The target was a DUF1830 domain-containing protein from Cyanobacteriota: MTSILCYYSNQSRLIQQIRLQTNPHSSLDRIVFPGEKFIFEALPEGLLEIYTYTATGLQLLQTIACEQLQVLQRYSAELET

The starting antibody Fv, numbered sequentially along each chain, was: VH: QITLKESGPTLVKPTQTLTLTCSFSGFSLSTGYYGVGWIRQPPGKALEWLALIYHNDGTQHTTSLKTRLTISKDTSKNQVVLTMTNMDPVDTATYYCARKIIDSRNSGFVMDIWGQGTTVTVSS VL: ELVLTQPPSVSAAPGQKVTISCSGSSSNIGIFNVSWYQQLPGTAPKLLIYDNNKRPSGIPDRFSGSKSGTSATLGITGLQTGDEADYYCGTLDEDEAASVFGGGTELTVL

Co-folded model of the target and the binder:
Amino acid sequence: MTSILCYYSNQSRLIQQIRLQTNPHSSLDRIVFPGEKFIFEALPEGLLEIYTYTATGLQLLQTIACEQLQVLQRYSAELET
Amino acid sequence: QITLKESGPTLVKPTQTLTLTCSFSGFSLSTGYYGVGWIRQPPGKALEWLALIYHNDGTQHTTSLKTRLTISKDTSKNQVVLTMTNMDPVDTATYYCARKIIDSRNSGFVMDIWGQGTTVTVSS
Amino acid sequence: ELVLTQPPSVSAAPGQKVTISCSGSSSNIGIFNVSWYQQLPGTAPKLLIYDNNKRPSGIPDRFSGSKSGTSATLGITGLQTGDEADYYCGTLDEDEAASVFGGGTELTVL
């Protein structure tokens, strides 16, 4: 199993909280403001949970397999400059 | 080959708790590629999404019914269970379970295989 | 009061074209991909279009989808009497923090 480089961007108007849903001791839990970008490493089968805040509290909006967030090779080369 | 089937009572009295089971075959919740969700449709009315569960126990509930809904799974039995408390005649509907495809980067909401539905009447 | 608005009904003759609109907002269709479902009379819904414009295996290419801004459109060409059904759009809404359906559109083939 090889980690992949992932990219997430909060494209919404709302503050989001992202959580990486795996069972390794390497967990991710952080707030992402509108327009903010975040790059992280994960196993391809890792599940990134996207939460939004509502009147009733924090709610799960999406669950995305990290392989769907993998940085494309061309884009990755540009980031490494 | 992929099937989902709803089971549970067809008649429930007001205030009682409804428990529905979705039994499925041809896929598993042991991987992260699928979820199972519940949708209802009152007679002659639109579809209403209710709840969803993934293999990692991540859940989503419609906000207006969140305090009345519980969704759980038994991966070894290929079953997902929906419980809805304090039933009212307005909850009379056909209840469907369906398979959710895991979200992608711009994913919306994709339910690719549906059960045939079970009709639940709430009446005294 | 529905987050996604569809016309209640549309009609057209066999062989004609019809379009069904789904109007949303920047909190849903403006961000997220749209799916479409066909519900034939007395049956469960069936996935017709996903990711705005993609067809699952077995769906003929006379069904098409598109999205522009905060609206989505289902197109049906070569209309057949077997296409008489209710059609629903669906997507995520970030303000509701949930999946949502449109109100549905009844297609009649006259």

All structures and effects on binding described here were predicted by computer rather than measured.

The first trial swapped heavy tyrosine 33 to tryptophan and gave a better predicted binder. In CDR-H1, Tyr33 had only grazed target Glu67, whereas the larger indole rested against both Ala65 and Glu67, probably covering surface the tyrosine could not. This design became the reference, the best so far and the base for further swaps.

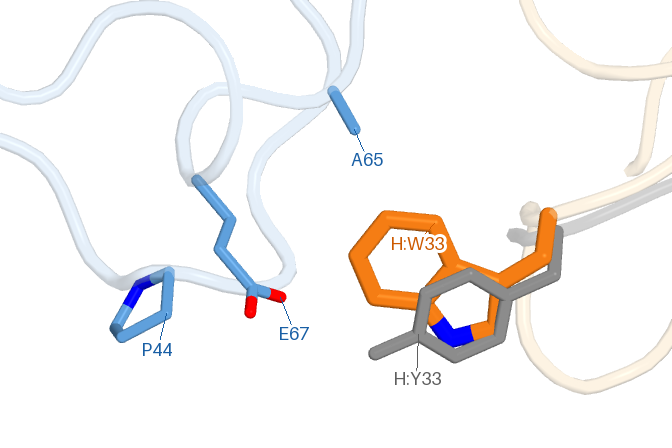
Heavy tyrosine 33 to tryptophan near target Ala65 and Glu67, with the old side chain gray, the new one orange and target residues blue. Throughout, dashed lines are the polar contacts of just the one model drawn; the text follows the consensus of the predictions, so the two can differ.

Trial 2 combined heavy tryptophan 33 to tyrosine, tyrosine 54 to serine and aspartate 103 to arginine, and ranked far lower. In the reference, heavy Tyr54 lay against target Thr63, while heavy Asp103 touched target Gln62 through Ile64 and hydrogen-bonded to the Thr63 backbone. The variant could not be placed reliably, and no single swap could be blamed.

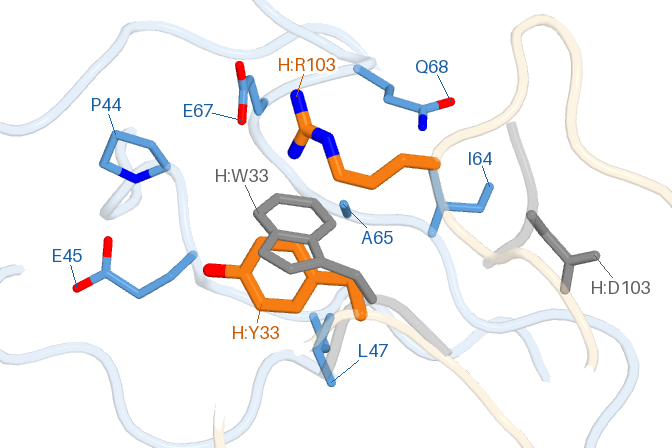
Heavy aspartate 103 to arginine and tryptophan 33 to tyrosine, overlaid on the reference pose near target Ile64, Ala65 and Glu67.

Trial 3, heavy serine 104 to glycine, brought a large predicted loss. This CDR-H3 serine had only brushed target Gln62, Ile64 and Gln68, so its contacts did not explain why the binding mode became uncertain. Glycine may have loosened this version of the loop.

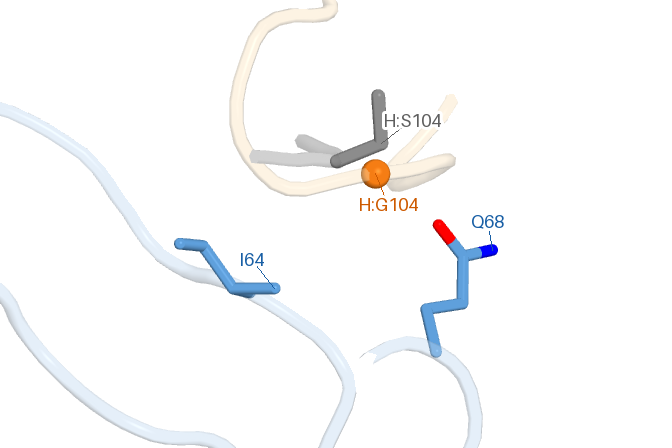
Heavy serine 104 to glycine beside target Ile64 and Gln68.

Trial 4 swapped heavy lysine 100 to leucine, heavy arginine 105 to proline and light aspartate 95 to glutamate, giving a much poorer predicted binder. Heavy Lys100 had no stable target contact, but heavy Arg105 had touched target Tyr7 and Leu69, and light Asp95 had formed a salt bridge with target Arg13. Proline might have distorted CDR-H3, though no dependable complex emerged to show it.

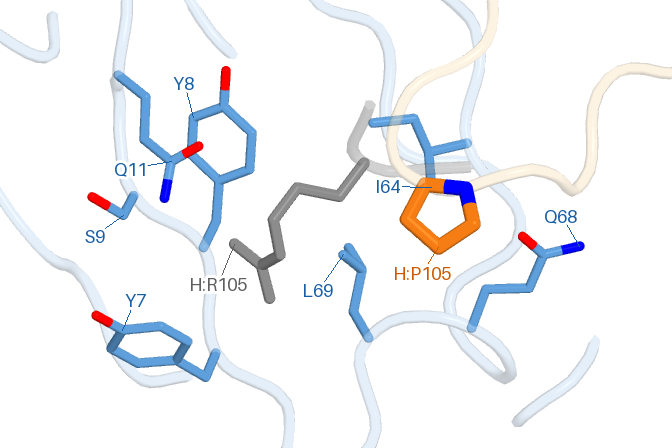
Heavy arginine 105 to proline, overlaid on the reference pose near target Tyr7 and Leu69.

In trial 5, heavy glycine 58 to alanine ranked lower. Either residue at this CDR-H2 position only skimmed target Glu49 and Leu60. Elsewhere, heavy His55 gained contact with target Leu47, but heavy Lys66, Ile102 and Asp103 lost packing against target Gln59, Thr63 and Gln62, respectively, suggesting an indirect cost.

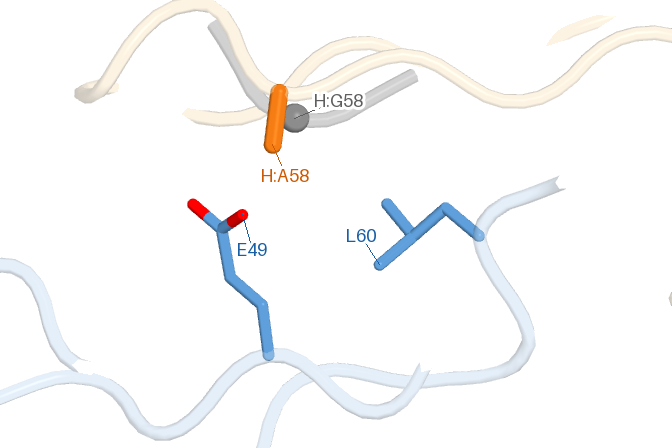
Heavy glycine 58 to alanine beside target Glu49 and Leu60.

Trial 6 changed heavy aspartate 103 to methionine, a large predicted loss. The aspartate had used both its main chain and its side chain to hydrogen-bond to the backbone of target Thr63. The variant's placement was unresolved, but a long, nonpolar side chain may have fitted badly so close to that strand.

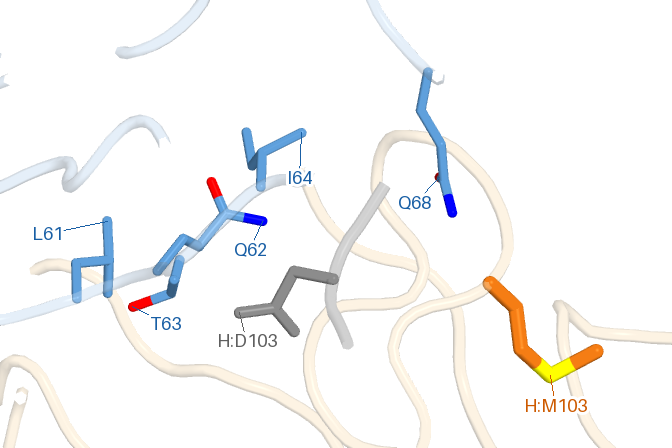
Heavy aspartate 103 to methionine, overlaid on the reference pose near target Gln62, Thr63 and Ile64.

Trial 7 joined heavy glycine 58 to alanine, aspartate 103 to glycine and asparagine 106 to aspartate, and ranked higher. Heavy Ala58 now pressed against target Glu49, heavy Gly103 gave up the bonds to target Thr63, and heavy position 106 still only grazed target Gln11. Heavy Tyr54, His55 and Ile102 all gained packing against target Leu47, although some other contacts lapsed. Since Ala58 alone had ranked lower, the gain probably depended on its partners, perhaps through a resettled CDR-H3. All three swaps entered the reference.

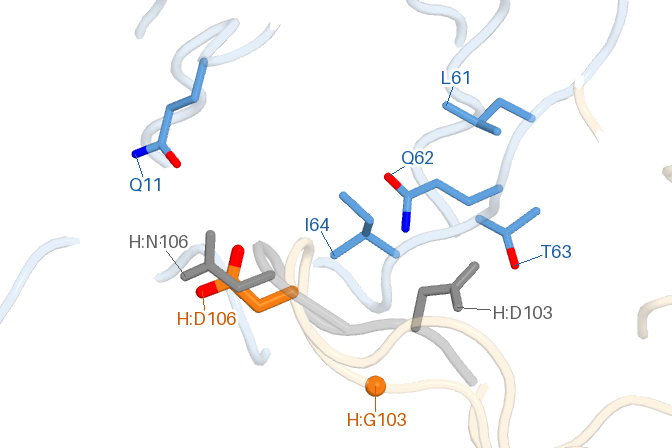
Heavy aspartate 103 to glycine and asparagine 106 to aspartate near target Gln11, Gln62 and Thr63.

Trial 8 tried heavy serine 104 to glycine on this reference, and the ranking was essentially unchanged. The glycine backbone hydrogen-bonded to target Gln62, while heavy Arg105 lost its bond to target Gln11, possibly an even trade. The swap was not kept, but the contrast with trial 3 showed how much the surrounding sequence mattered.

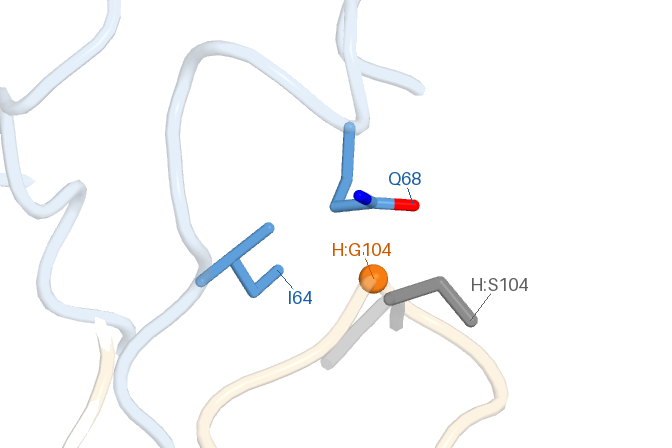
Heavy serine 104 to glycine near target Ile64 and Gln68.

Trial 9, heavy glycine 32 to tyrosine, ranked about level with the reference. The new CDR-H1 ring lay against target Glu45 and Ala65 and hydrogen-bonded to Glu67. However, heavy Tyr54 and His55 lost their packing on target Leu47, as did heavy Ile102 on target Ala65. The changes apparently cancelled, and Gly32 stayed.

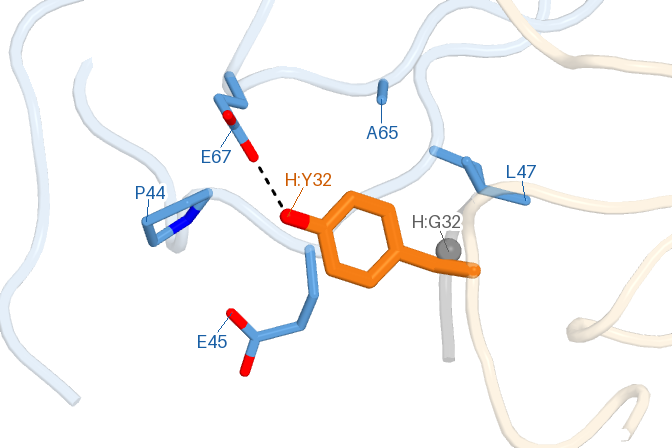
Heavy glycine 32 to tyrosine beside target Glu45, Ala65 and Glu67.

Trial 10 swapped heavy isoleucine 102 to methionine, serine 104 to threonine and arginine 105 to glutamate, producing a much poorer predicted binder. Heavy Ile102 had covered target Leu47, Ile64 and Ala65, and heavy Arg105 had reached target Tyr8, Gln11 and Ile64. Reshaping one and reversing the other's charge could each have hurt, but the modelled complex was too uncertain to interpret.

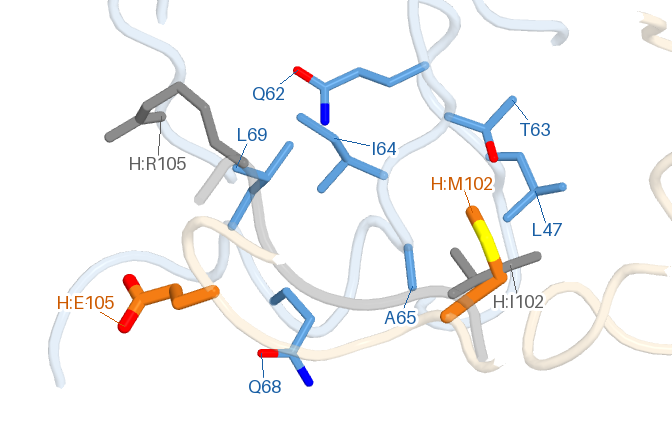
Heavy arginine 105 to glutamate and isoleucine 102 to methionine, overlaid on the reference pose near target Leu47 and Ile64.

In trial 11, heavy glutamine 60 to leucine, heavy glycine 103 to threonine and light glutamate 94 to glutamine together ranked far lower. Heavy Gln60 had hydrogen-bonded to the backbone of target Leu60 and Leu61, which a leucine side chain cannot do, and light Glu94 had bonded to target Ser12. Without a trustworthy structure, each swap's share remained unknown.

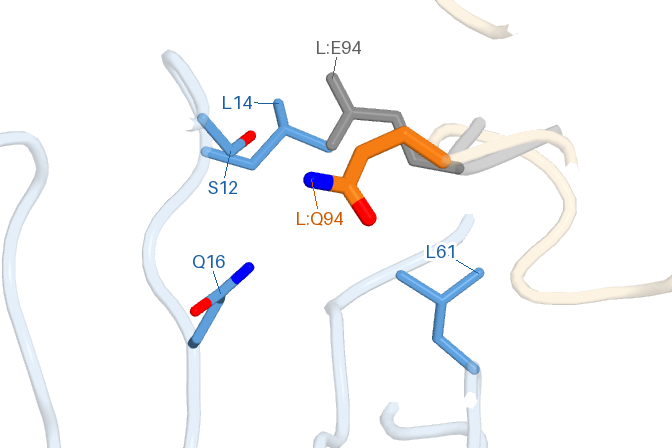
Light glutamate 94 to glutamine, overlaid on the reference pose near target Ser12, Leu14 and Leu61.

Trial 12, heavy isoleucine 102 to threonine, was a predicted loss. Threonine still met target Leu47, Ile64 and Ala65, but being smaller and more polar, it probably suited this hydrophobic patch less well. Heavy Tyr54 gained a hydrogen bond to target Thr63, while heavy Asn56 lost packing against target Leu47.

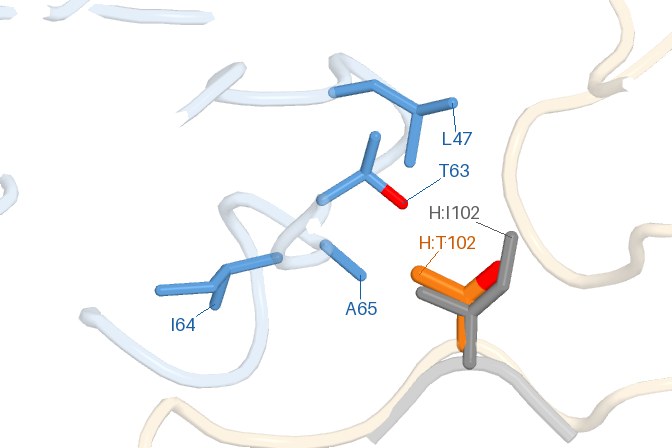
Heavy isoleucine 102 to threonine beside target Leu47, Ile64 and Ala65.

Trial 13 paired heavy asparagine 56 to isoleucine with light alanine 97 to aspartate and ranked far lower. Isoleucine could not reproduce the hydrogen bond from heavy Asn56 to target Glu49, and aspartate put a charge where light Ala97 had rested against target Gln59. Either might explain why no clear binding mode appeared.

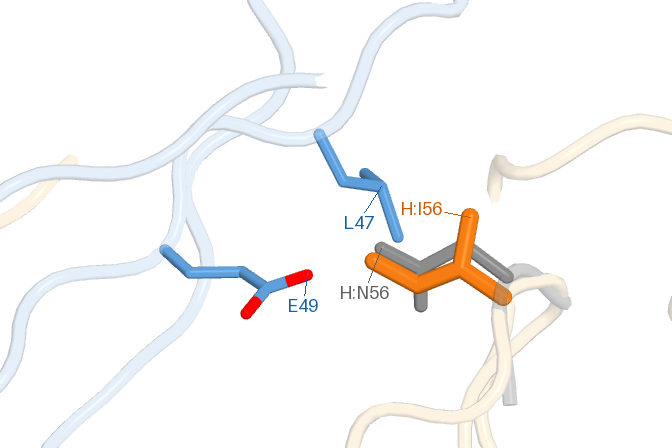
Heavy asparagine 56 to isoleucine, overlaid on the reference pose near target Leu47 and Glu49.

Trial 14 changed light phenylalanine 32 to methionine and light leucine 92 to phenylalanine, for a large predicted loss. Light Leu92 had sat against target Leu61 and Gln62, which light Phe32 only brushed. A rigid ring at position 92 may have crowded this spot, though the swaps were not separated and the variant's position was uncertain.

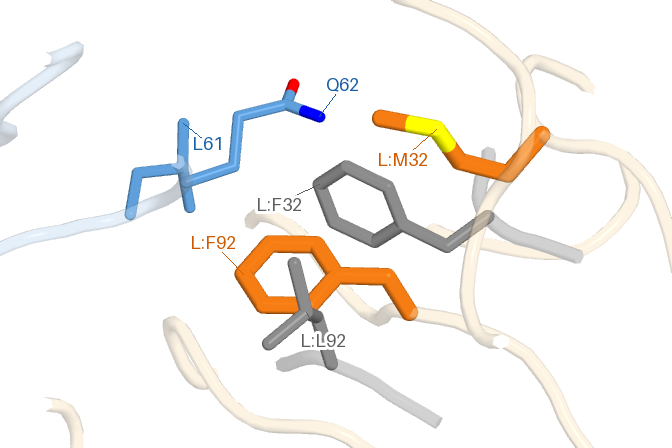
Light leucine 92 to phenylalanine and phenylalanine 32 to methionine beside target Leu61 and Gln62.

Trial 15, heavy tryptophan 33 to tyrosine with heavy glycine 103 to aspartate, gave a much poorer predicted binder. It removed the indole from target Glu67 and put a side chain back near target Thr63, and no reliable complex resulted. Both were starting residues, so they may have been incompatible with heavy Ala58 or Asp106, acquired since.

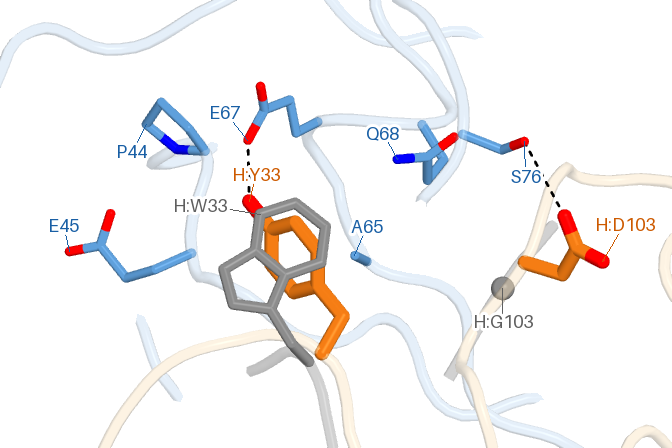
Heavy tryptophan 33 to tyrosine and glycine 103 to aspartate near target Ala65, Glu67 and Gln68.

Trial 16 combined heavy isoleucine 102 to glutamate, serine 104 to threonine and phenylalanine 109 to tyrosine, and ranked far lower. Heavy Glu102 lost the isoleucine's close packing, and heavy Arg105 lost its hydrogen bonds to target Gln11 and Gln62. A new bond from heavy Tyr109 to the target Leu61 backbone did not compensate. Charge at the hydrophobic patch was a plausible cause, though it was not tested alone.

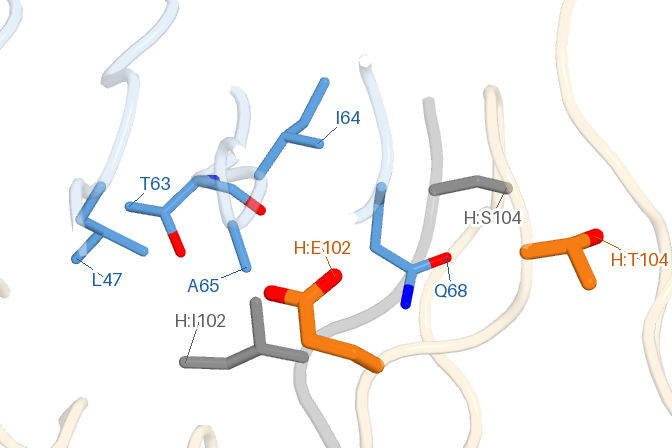
Heavy isoleucine 102 to glutamate and serine 104 to threonine near target Leu47, Ile64 and Gln68.

Trial 17 paired heavy serine 104 to glycine with light isoleucine 31 to leucine, for a predicted gain. The backbones of heavy Gly104 and Ser107 gained hydrogen bonds to target Gln62, and heavy Gly103 bonded main chain to main chain with target Ala65. Light Leu31, in CDR-L1, just reached target Gln11. Because Gly104 alone had been neutral in trial 8, the leucine or the pairing seemed responsible, although so faint a contact hardly explained it. Both swaps joined the reference.

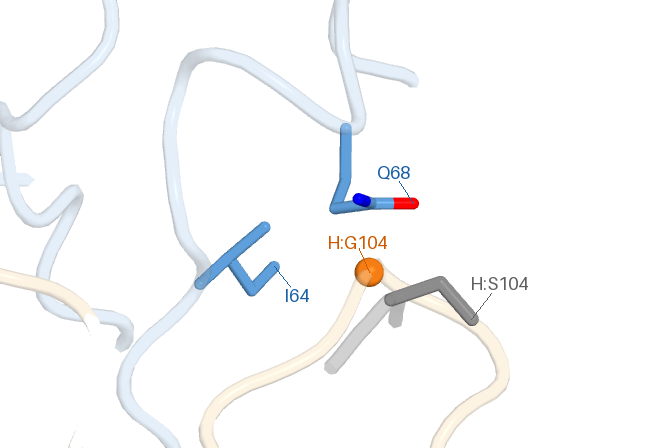
Heavy serine 104 to glycine alongside target Ile64 and Gln68.

In trial 18, heavy histidine 55 to valine ranked higher and was kept. Both residues lay against target Leu47, but a compact, nonpolar side chain in CDR-H2 probably matched the leucine better than a polar imidazole. Heavy Trp33 also regained its packing against target Ala65.

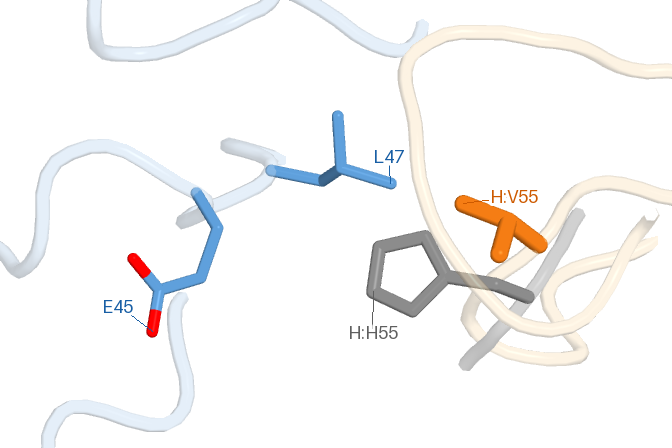
Heavy histidine 55 to valine beside target Glu45 and Leu47.

That design was the best overall and a far better predicted binder than the start. It carried heavy Trp33, Val55, Ala58, Gly103, Gly104 and Asp106, plus light Leu31: VH: QITLKESGPTLVKPTQTLTLTCSFSGFSLSTGWYGVGWIRQPPGKALEWLALIYVNDATQHTTSLKTRLTISKDTSKNQVVLTMTNMDPVDTATYYCARKIIGGRDSGFVMDIWGQGTTVTVSS VL: ELVLTQPPSVSAAPGQKVTISCSGSSSNIGLFNVSWYQQLPGTAPKLLIYDNNKRPSGIPDRFSGSKSGTSATLGITGLQTGDEADYYCGTLDEDEAASVFGGGTELTVL

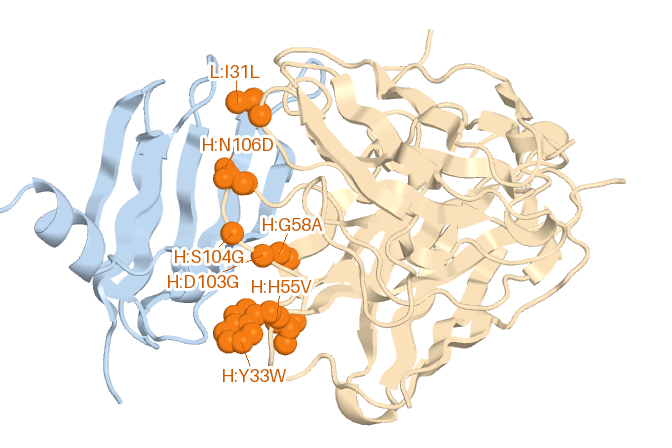
The final complex, with the target pale blue, the binder pale orange and side chains that differ from the start as orange spheres.

The predictions favored nonpolar cover over target Leu47, Ile64 and Ala65, supplied by a large aromatic at heavy 33 and branched hydrophobic side chains at heavy 55 and 102. Single swaps supported each of these. They also favored hydrogen bonds along the target strand from Gln59 to Ala65, made by heavy Gln60, Lys66 and the CDR-H3 backbone, with glycines at heavy 103 and 104 helping only as parts of combinations.

Heavy Tyr54, Asn56 and Arg105 and light Leu92, Glu94 and Ala97 carried much of the remaining modelled interface. Keeping their chemistry, including the polar partners for target Glu49, Gln11 and Ser12, looked safest, though they were changed only in groups. The predictions disfavored polarity at heavy 102 and long side chains at heavy 103, and they gave no reward for extra bulk that cost packing around target Leu47.